Interviewer: The target is a bacterial PIN family protein, the putative toxin of a toxin-antitoxin system.

Target sequence: MRVLLDTNVLVAAFIARGNSNEVFDHCLTSHRLITSIWILDELEEKLLKKFHFSKADVKAVVSLVSNNAEMSEPSGLDGKVCRDADDDNILAAALAGKADCIVTGDKDLLVLKDYRGIKILSPTDFWEFEGRER

Starting nanobody, numbered sequentially along the chain: QVQLVESGGGVVQAGGSLRLSCAASGSISRILRMAWYRQAPGNVRRLVAAIFPVTGYKNYEDSVRGRFTISRDNAENTVSLQMNSLKPEDTAIYYCNVYAFDSGEEAALVSWGQGTQVTVSS

Predicted complex (target, then binder):
């Protein structure tokens, strides 16, 4: 599958919160990870400002993700979809990257369930959706 | 390039203990995460424990919490897994996994060890 992880799932993968670190590893080995410059910039900002990673540590994390993901180049959506414009950026990246699913903990995205053929899944639902075909 | 060497596997009776070790070597300027995975026969590889040097956080699979302890040796780029109160269901190949920044490539790498067998007999 082509899988886009939202910014907060990527953050959680590097601070050991919940299932996100195992989801990230699984995407690297068994799927095609999709990301965008906007997601990577947001990841950098959050790790640096909210979690106080050093600049060198942040650069290493962003390098890990970018070296192991296919880059999406979104041009934006044809109008506002979500309450938060940041969520619309996630949708735009997934569309441009032809993602099969978005993995997110954001309830504003999750309420959509499916956006133009892209499944919107929590980290827990991702395992149920994907892992049945082992 | 980063190379991982696991050691410490073996055969032990239920209730026993083992200590796994994984040494990382090569052109490493920093480590983002060190982890142990395991793969039981007929199953997929699953996370057992992880340690994140930047935050100091540790994460454990629920079935091993309180029995297993992941730790890092600051001086040696070594991660260890102390496994106590071992059960037959802990039988698996255990793999070391590292996220590291390679100073020569100026790039982050995901590296896996070749695995070490742990067998817990009843």
């Amino acid at each position: 599958m082509r899988v886009l992880l939202d910014t907060n799932v990527l953050v959680a993968a590097f601070i050991a919160r919940g299932n996100s670190n195992e989801v990230f590893d699984h995407c690297l080995t068994s799927h095609r990870l999709i990301t965008s410059i906007w997601i990577l910039d947001e990841l950098e900002e959050k790790l640096l400002k909210k979690f106080h990673f050093s600049k060198a540590d942040v650069k290493a994390v962003v390098s890990l993700v970018s070296n192991n993901a296919e880059m999406s180049e979104p041009s934006g959506l044809d109008g506002k979809v979500c309450r938060d414009a940041d969520d619309d950026n996630i949708l735009a990246a997934a569309l441009a990257g032809k993602a099969d699913c978005i993995v997110t903990g954001d309830k504003d995205l999750l309420v959509l369930k499916d956006y133009r053929g892209i499944k919107i899944l929590s980290p827990t639902d991702f395992w149920e959706f994907e892992g049945r075909e082992r | 390039q980063v190379q991982l060497v696991e050691s410490g596997g073996g055969v032990v009776q239920a209730g026993g203990s083992l200590r796994l070790s994984c040494a990382a070597s090569g052109s490493i300027s920093r480590i983002l995460r060190m982890a142990w995975y395991r793969q039981a026969p007929g199953n997929v590889r699953r996370l057992v424990a992880a340690i994140f040097p930047v935050t100091g956080y540790k994460n454990y699979e629920d079935s091993v919490r309180g029995r297993f302890t992941i730790s890092r040796d600051n001086a040696e780029n070594t991660v260890s897994l102390q496994m106590n109160s071992l059960k037959p269901e802990d039988t698996a190949i255990y793999y070391c996994n590292v996220y590291a920044f390679d100073s020569g490539e100026e790039a982050a790498l995901v590296s896996w060890g070749q695995g070490t067998q742990v067998t817990v007999s009843s």

All structures and binding effects here are model predictions, and experiments might show something different.

What does Phe52→Val + Val110→Tyr do to the nanobody?

Designer: Phe52 in CDR2 rests against the target's Phe14, Ala16 and Asn21, while Val110 in CDR3 only grazes Leu28, Leu64 and Asn68. The modelled interaction is essentially unchanged, so the starting design remains the parent. Val52 keeps only Ala16, but Tyr110 meets Leu28 and hydrogen-bonds to the target's Asp25 backbone. Loss and gain may cancel.

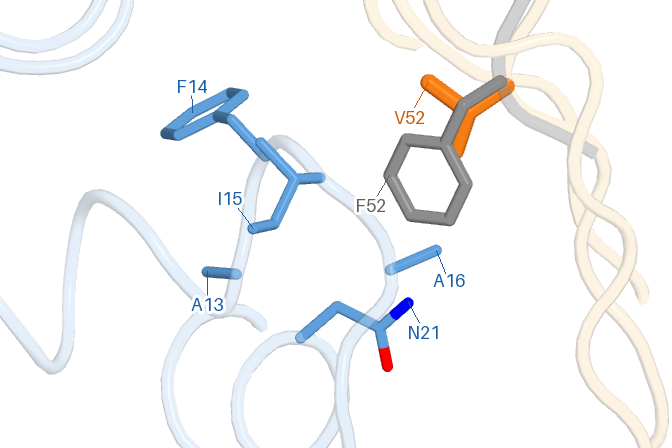
Phe52→Val near the target's Phe14, Ala16 and Asn21, with the old side chain gray, the new one orange and target residues blue. In every panel, a dashed line is a polar contact in that particular model; only those that persist from model to model count as bonds in the text.

Interviewer: What about Arg30→His + Leu32→Phe, in CDR1?

Designer: Arg30 lies against the target's Ala56 and forms a salt bridge with Asp57. Leu32 touches Ala60, Val61 and Leu64 on the same helix. The modelled interaction gets much weaker, with no reliable binding pose. Mostly neutral histidine would be a poor partner for Asp57, and phenylalanine may crowd the helix, but either change could be responsible.

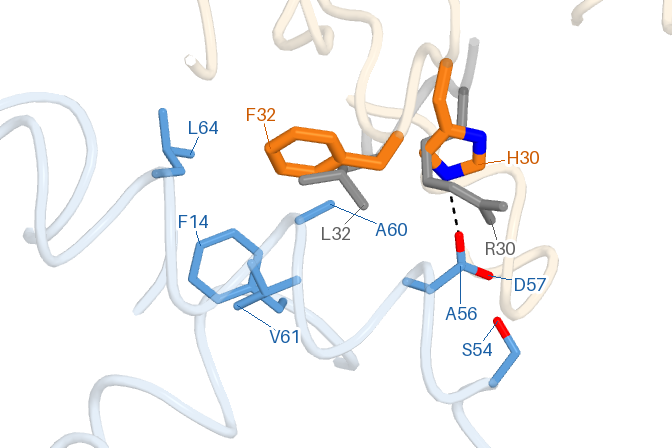
Arg30→His + Leu32→Phe beside the target's Ala56, Asp57, Ala60, Val61 and Leu64.

Interviewer: And Ala108→Gly?

Designer: This CDR3 alanine contacts the target's Ser63 and Leu64, and its backbone hydrogen-bonds to Ser63. With glycine the modelled interaction is much stronger, and this candidate becomes the parent. The backbone now bonds to Asn67 as well, although framework Val44 loses the target's Arg134. Glycine's flexibility probably lets the loop settle within reach of Asn67.

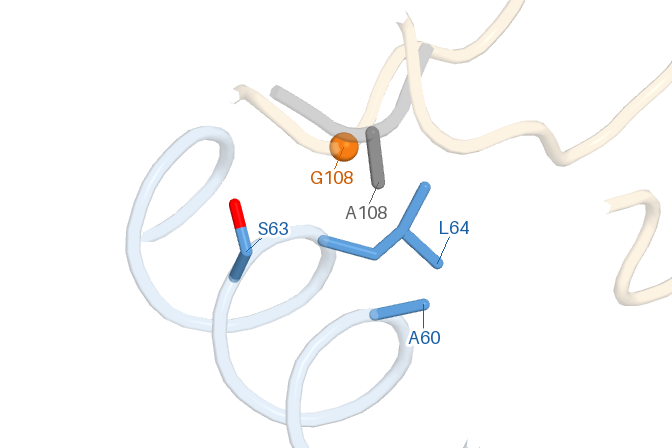
Ala108→Gly next to the target's Ala60, Ser63 and Leu64.

Interviewer: How does Arg33→Phe fare?

Designer: Arg33, in CDR1, makes a salt bridge with the target's Asp25. The change leaves the modelled interaction far weaker, and the nanobody cannot be placed with confidence. A nonpolar ring cannot pair with a carboxylate, so that charge pair is probably an anchor.

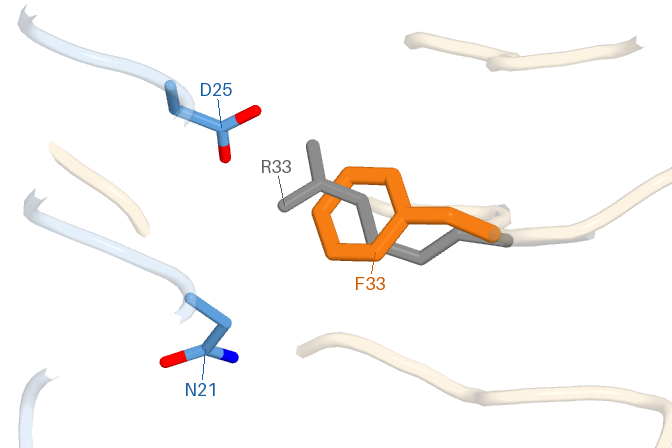
Arg33→Phe overlaid on the parent's pose, near the target's Asn21 and Asp25.

Interviewer: What happens with Val54→Pro?

Designer: Val54, in CDR2, leans on the target's Phe53 and Asp57. The modelled interaction gets stronger, making this the new parent. Proline touches the same residues, and neighbouring Thr55 loses the target's Ile15, so contacts don't explain the gain. Proline may stiffen the loop in a useful shape.

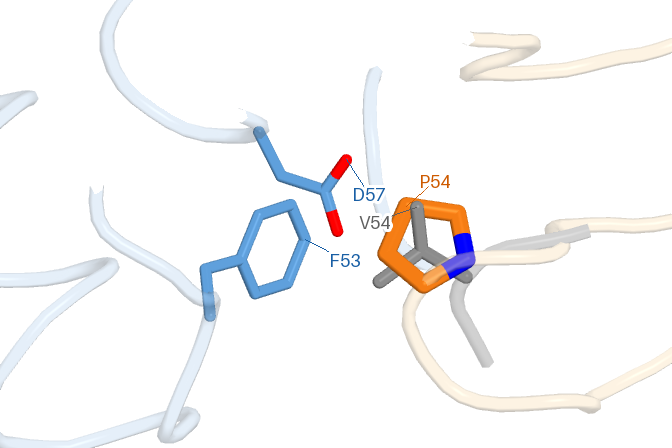
Val54→Pro against the target's Phe53 and Asp57.

Interviewer: And Arg30→Ser + Thr55→Pro?

Designer: Arg30 holds the salt bridge to the target's Asp57, and Thr55 in CDR2 touches Phe53. This candidate's modelled interaction is much weaker. Neither new residue keeps a steady contact, Pro54 leaves Phe53 and Asp57, and Gly108 loses its Asn67 bond. The binder's Asn59 and Glu106 pick up the target's Ala16 and Ser63, respectively, apparently too little to compensate. The lost charge pair, a distorted CDR2 or both could be the cause.

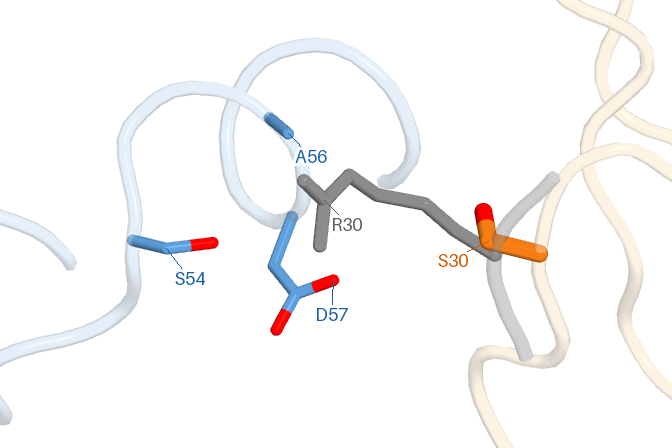
Arg30→Ser near the target's Ser54, Ala56 and Asp57.

Interviewer: What comes of Pro54→Ile + Phe101→Tyr?

Designer: Pro54 sits against the target's Phe53 and Asp57, and Phe101 in CDR3 against Ala60 and Ser63. The modelled interaction weakens. Both replacements keep those partners, and the binder's Leu32 even gains Leu64, so the contacts offer no explanation. Losing proline's rigidity would fit the earlier result with valine, though the tyrosine may contribute.

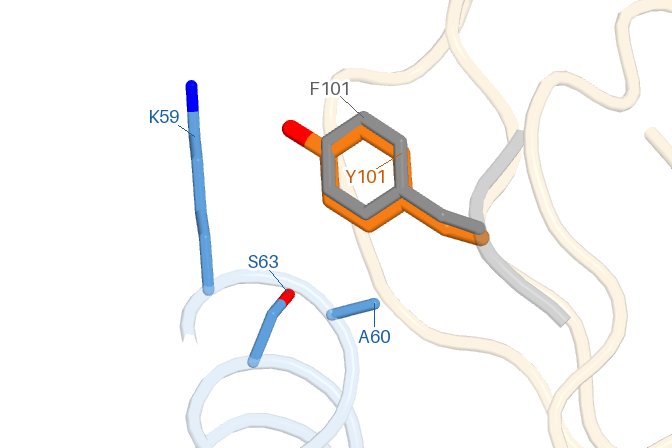
Phe101→Tyr beside the target's Lys59, Ala60 and Ser63.

Interviewer: Suppose the changes are Leu32→Asn + Phe101→Tyr?

Designer: In the parent, Leu32 touches the target's Asp57, Ala60 and Val61, while Phe101 covers Ala60 and Ser63. The modelled interaction becomes far weaker, and no dependable pose emerges. The previous candidate kept its pose with Tyr101, so suspicion falls on the polar asparagine, facing a largely nonpolar patch.

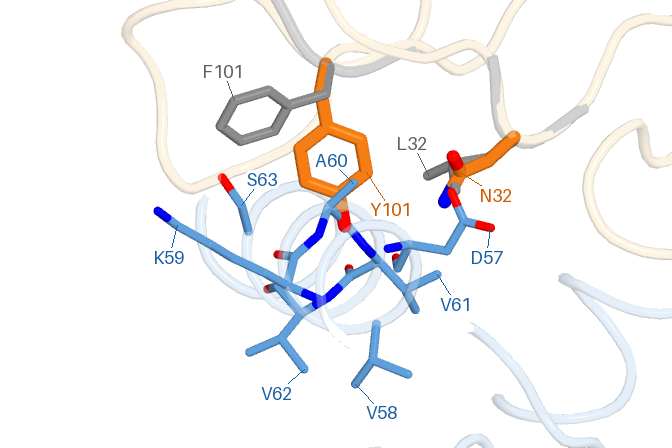
Leu32→Asn + Phe101→Tyr overlaid on the parent's pose, along the target's helix from Asp57 to Ser63.

Interviewer: What does Gly108→Ser do?

Designer: Gly108 hydrogen-bonds through its backbone to the target's Ser63 and Asn67. Serine makes the modelled interaction weaker. It keeps the Ser63 bond, touches Leu64 and bonds to Ala60's backbone, but the Asn67 bond goes and the binder's Phe101 slips off Ser63. Alanine also lacked the Asn67 bond, which suggests that it matters.

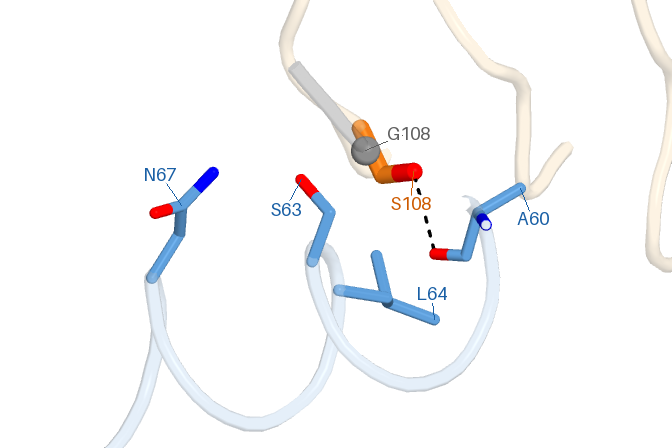
Gly108→Ser among the target's Ala60, Ser63, Leu64 and Asn67.

Interviewer: How about Tyr57→Gly + Ala107→Lys?

Designer: Tyr57 in CDR2 rests on the target's Ala16, and Ala107 in CDR3 only brushes Ser63 and Asn67. The modelled interaction strengthens, and both changes pass into the new parent. Neither new residue does more than skim those partners. In the framework, Tyr37 gains the target's Glu22 and Trp112 loses Thr29. The contacts give no clear reason, and neither change can be credited alone.

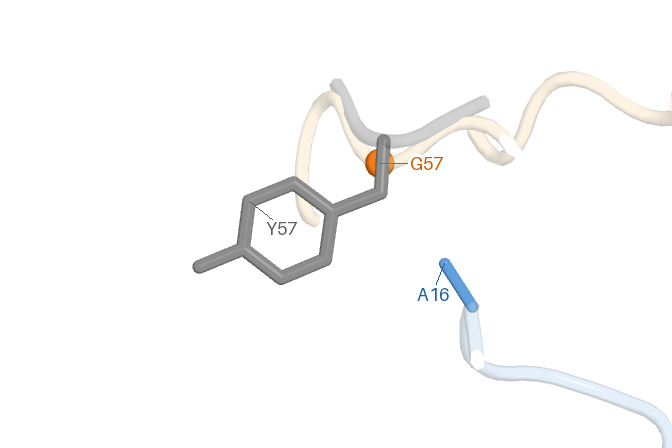
Tyr57→Gly near the target's Ala16.

Interviewer: And Phe52→Gly + Tyr99→Gln?

Designer: Phe52 now covers the target's Phe14, Ile15 and Ala16. Tyr99, in CDR3, nestles against Phe14, Phe24, Asp25 and Leu64 and hydrogen-bonds to Asp25. Without these rings the modelled interaction is much weaker, and there is no trustworthy pose. Stripping both probably leaves the nonpolar surface around Phe14 uncovered. Val52 was tolerated alongside Tyr110, so Tyr99 may be the greater loss, but this pair cannot establish that.

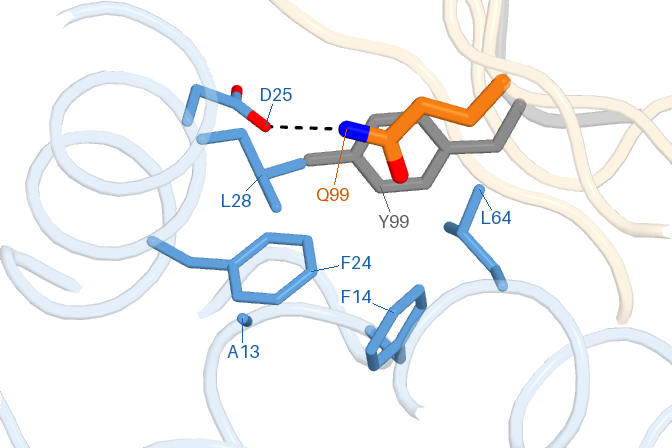
Tyr99→Gln among the target's Phe14, Phe24, Asp25 and Leu64.

Interviewer: What follows from Gly108→Tyr?

Designer: Glycine supplies the backbone bonds to the target's Ser63 and Asn67. The modelled interaction stays about level, and the parent is kept. Tyr108 lies against Ala60, Ser63 and Leu64, with backbone bonds to Asn67 and Asn68. Elsewhere the binder's Val110 and Trp112 gain contacts, while Arg30, Leu32 and Phe101 give some up. A large side chain evidently can fit, so reaching Asn67 may matter more than size.

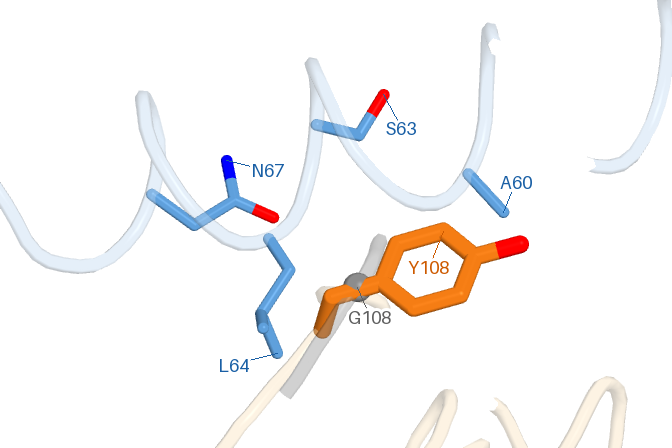
Gly108→Tyr beside the target's Ala60, Ser63, Leu64 and Asn67.

Interviewer: And Phe101→Leu?

Designer: Phe101 spans the target's Ala60 and Ser63. Leucine makes no real difference to the modelled interaction, and is not carried forward. It keeps only Ala60, while the binder's Leu32 and Val110 pick up Leu64 and Leu28, respectively. A nonpolar side chain seems sufficient here, with or without a ring.

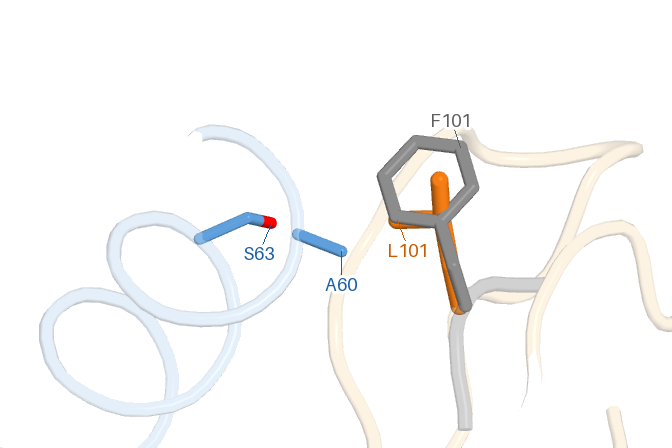
Phe101→Leu next to the target's Ala60 and Ser63.

Interviewer: How does Leu32→Met + Phe52→Glu turn out?

Designer: Leu32 contacts the target's Asp57, Ala60 and Val61, and Phe52 the loop-side patch of Phe14, Ile15 and Ala16. The modelled interaction gets far weaker, leaving the pose uncertain. Glutamate would put a charge against nonpolar residues, which seems the likelier problem, although flexible methionine may also fit less well than leucine.

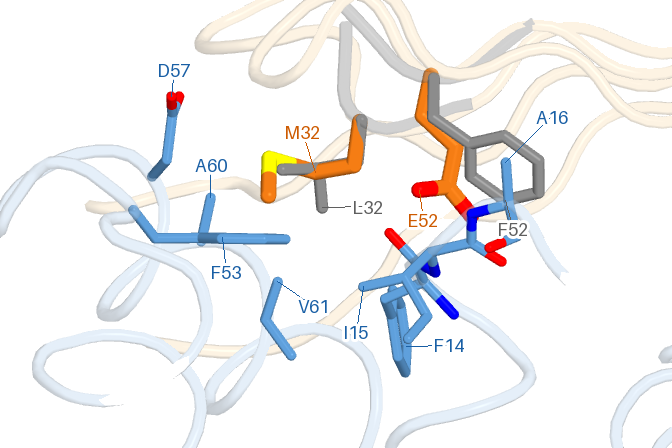
Leu32→Met + Phe52→Glu overlaid on the parent's pose, near the target's Phe14, Ile15, Ala16, Asp57, Ala60 and Val61.

Interviewer: What about Leu32→Asn by itself?

Designer: Leucine is again against the target's Asp57, Ala60 and Val61. This change alone makes the modelled interaction much weaker, with no convincing pose, so it could account for the earlier result with Tyr101. Asparagine is close to leucine in size, but its amide probably finds little to bond with over alanine and valine.

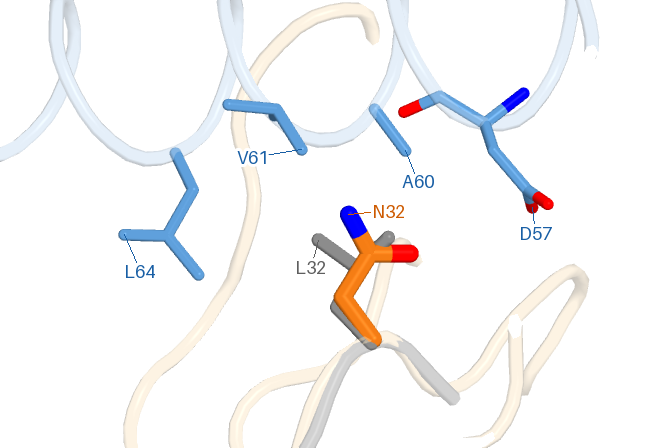
Leu32→Asn overlaid on the parent's pose, by the target's Asp57, Ala60, Val61 and Leu64.

Interviewer: And Gly108→Ser in the current parent?

Designer: With Gly57 and Lys107 in place, Gly108 still bonds to the target's Ser63 and Asn67. The modelled interaction is weaker here too. Serine again reaches Leu64 and Ala60's backbone but misses Asn67, and the binder's Phe101 leaves Ser63. The repeat supports the idea that serine seats the loop less well.

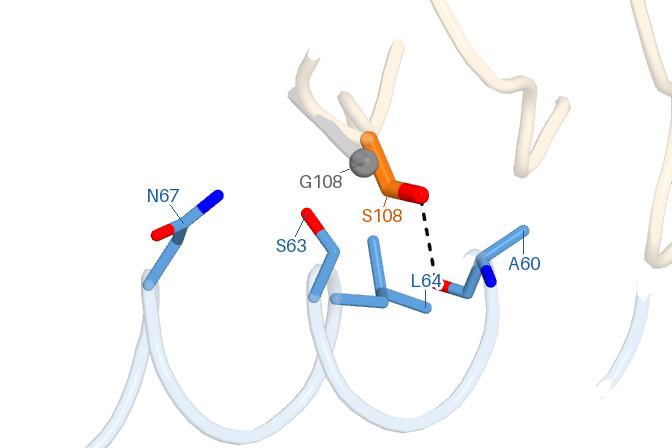
Gly108→Ser with the target's Ala60, Ser63, Leu64 and Asn67.

Interviewer: Which design comes out best overall?

Designer: The one carrying Val54→Pro + Tyr57→Gly + Ala107→Lys + Ala108→Gly. Its modelled interaction is much stronger than the starting design's, and its interface is predicted with confidence.

Final sequence: QVQLVESGGGVVQAGGSLRLSCAASGSISRILRMAWYRQAPGNVRRLVAAIFPPTGGKNYEDSVRGRFTISRDNAENTVSLQMNSLKPEDTAIYYCNVYAFDSGEEKGLVSWGQGTQVTVSS

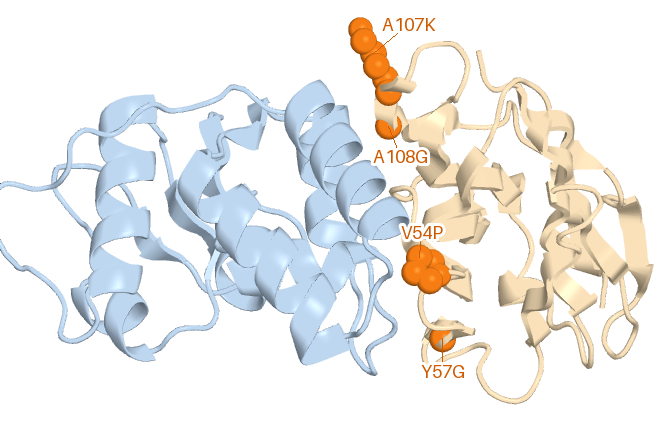
The whole final complex, with the target pale blue, the binder pale orange and side chains that differ from the start as orange spheres.

Interviewer: So what does this target want from a binder?

Designer: The predictions favor arginines facing its aspartates: Arg33 at Asp25 and, less certainly because it never changes alone, Arg30 at Asp57. Framework Tyr37 and Leu47 add hydrogen bonds to the target's Asp25 and Glu22. They also favor nonpolar cover, with Leu32 over the target's Ala60 and Val61, Phe52 over Phe14 to Ala16, and Tyr99 against Phe14, Phe24 and Leu64, its hydroxyl available to Asp25. Binder position 101 accepts phenylalanine or leucine.

In the loops, they favor Pro54 beside the target's Phe53, and a residue at 108 whose backbone reaches Asn67, whether glycine or tyrosine. Gly57 and Lys107 are supported only as a pair.

The predictions argue against phenylalanine at binder position 33, asparagine at 32, and alanine or serine at 108. On the evidence of paired changes, they also discourage removing Arg30, putting a charge at 52, or stripping the rings from 52 and 99 together.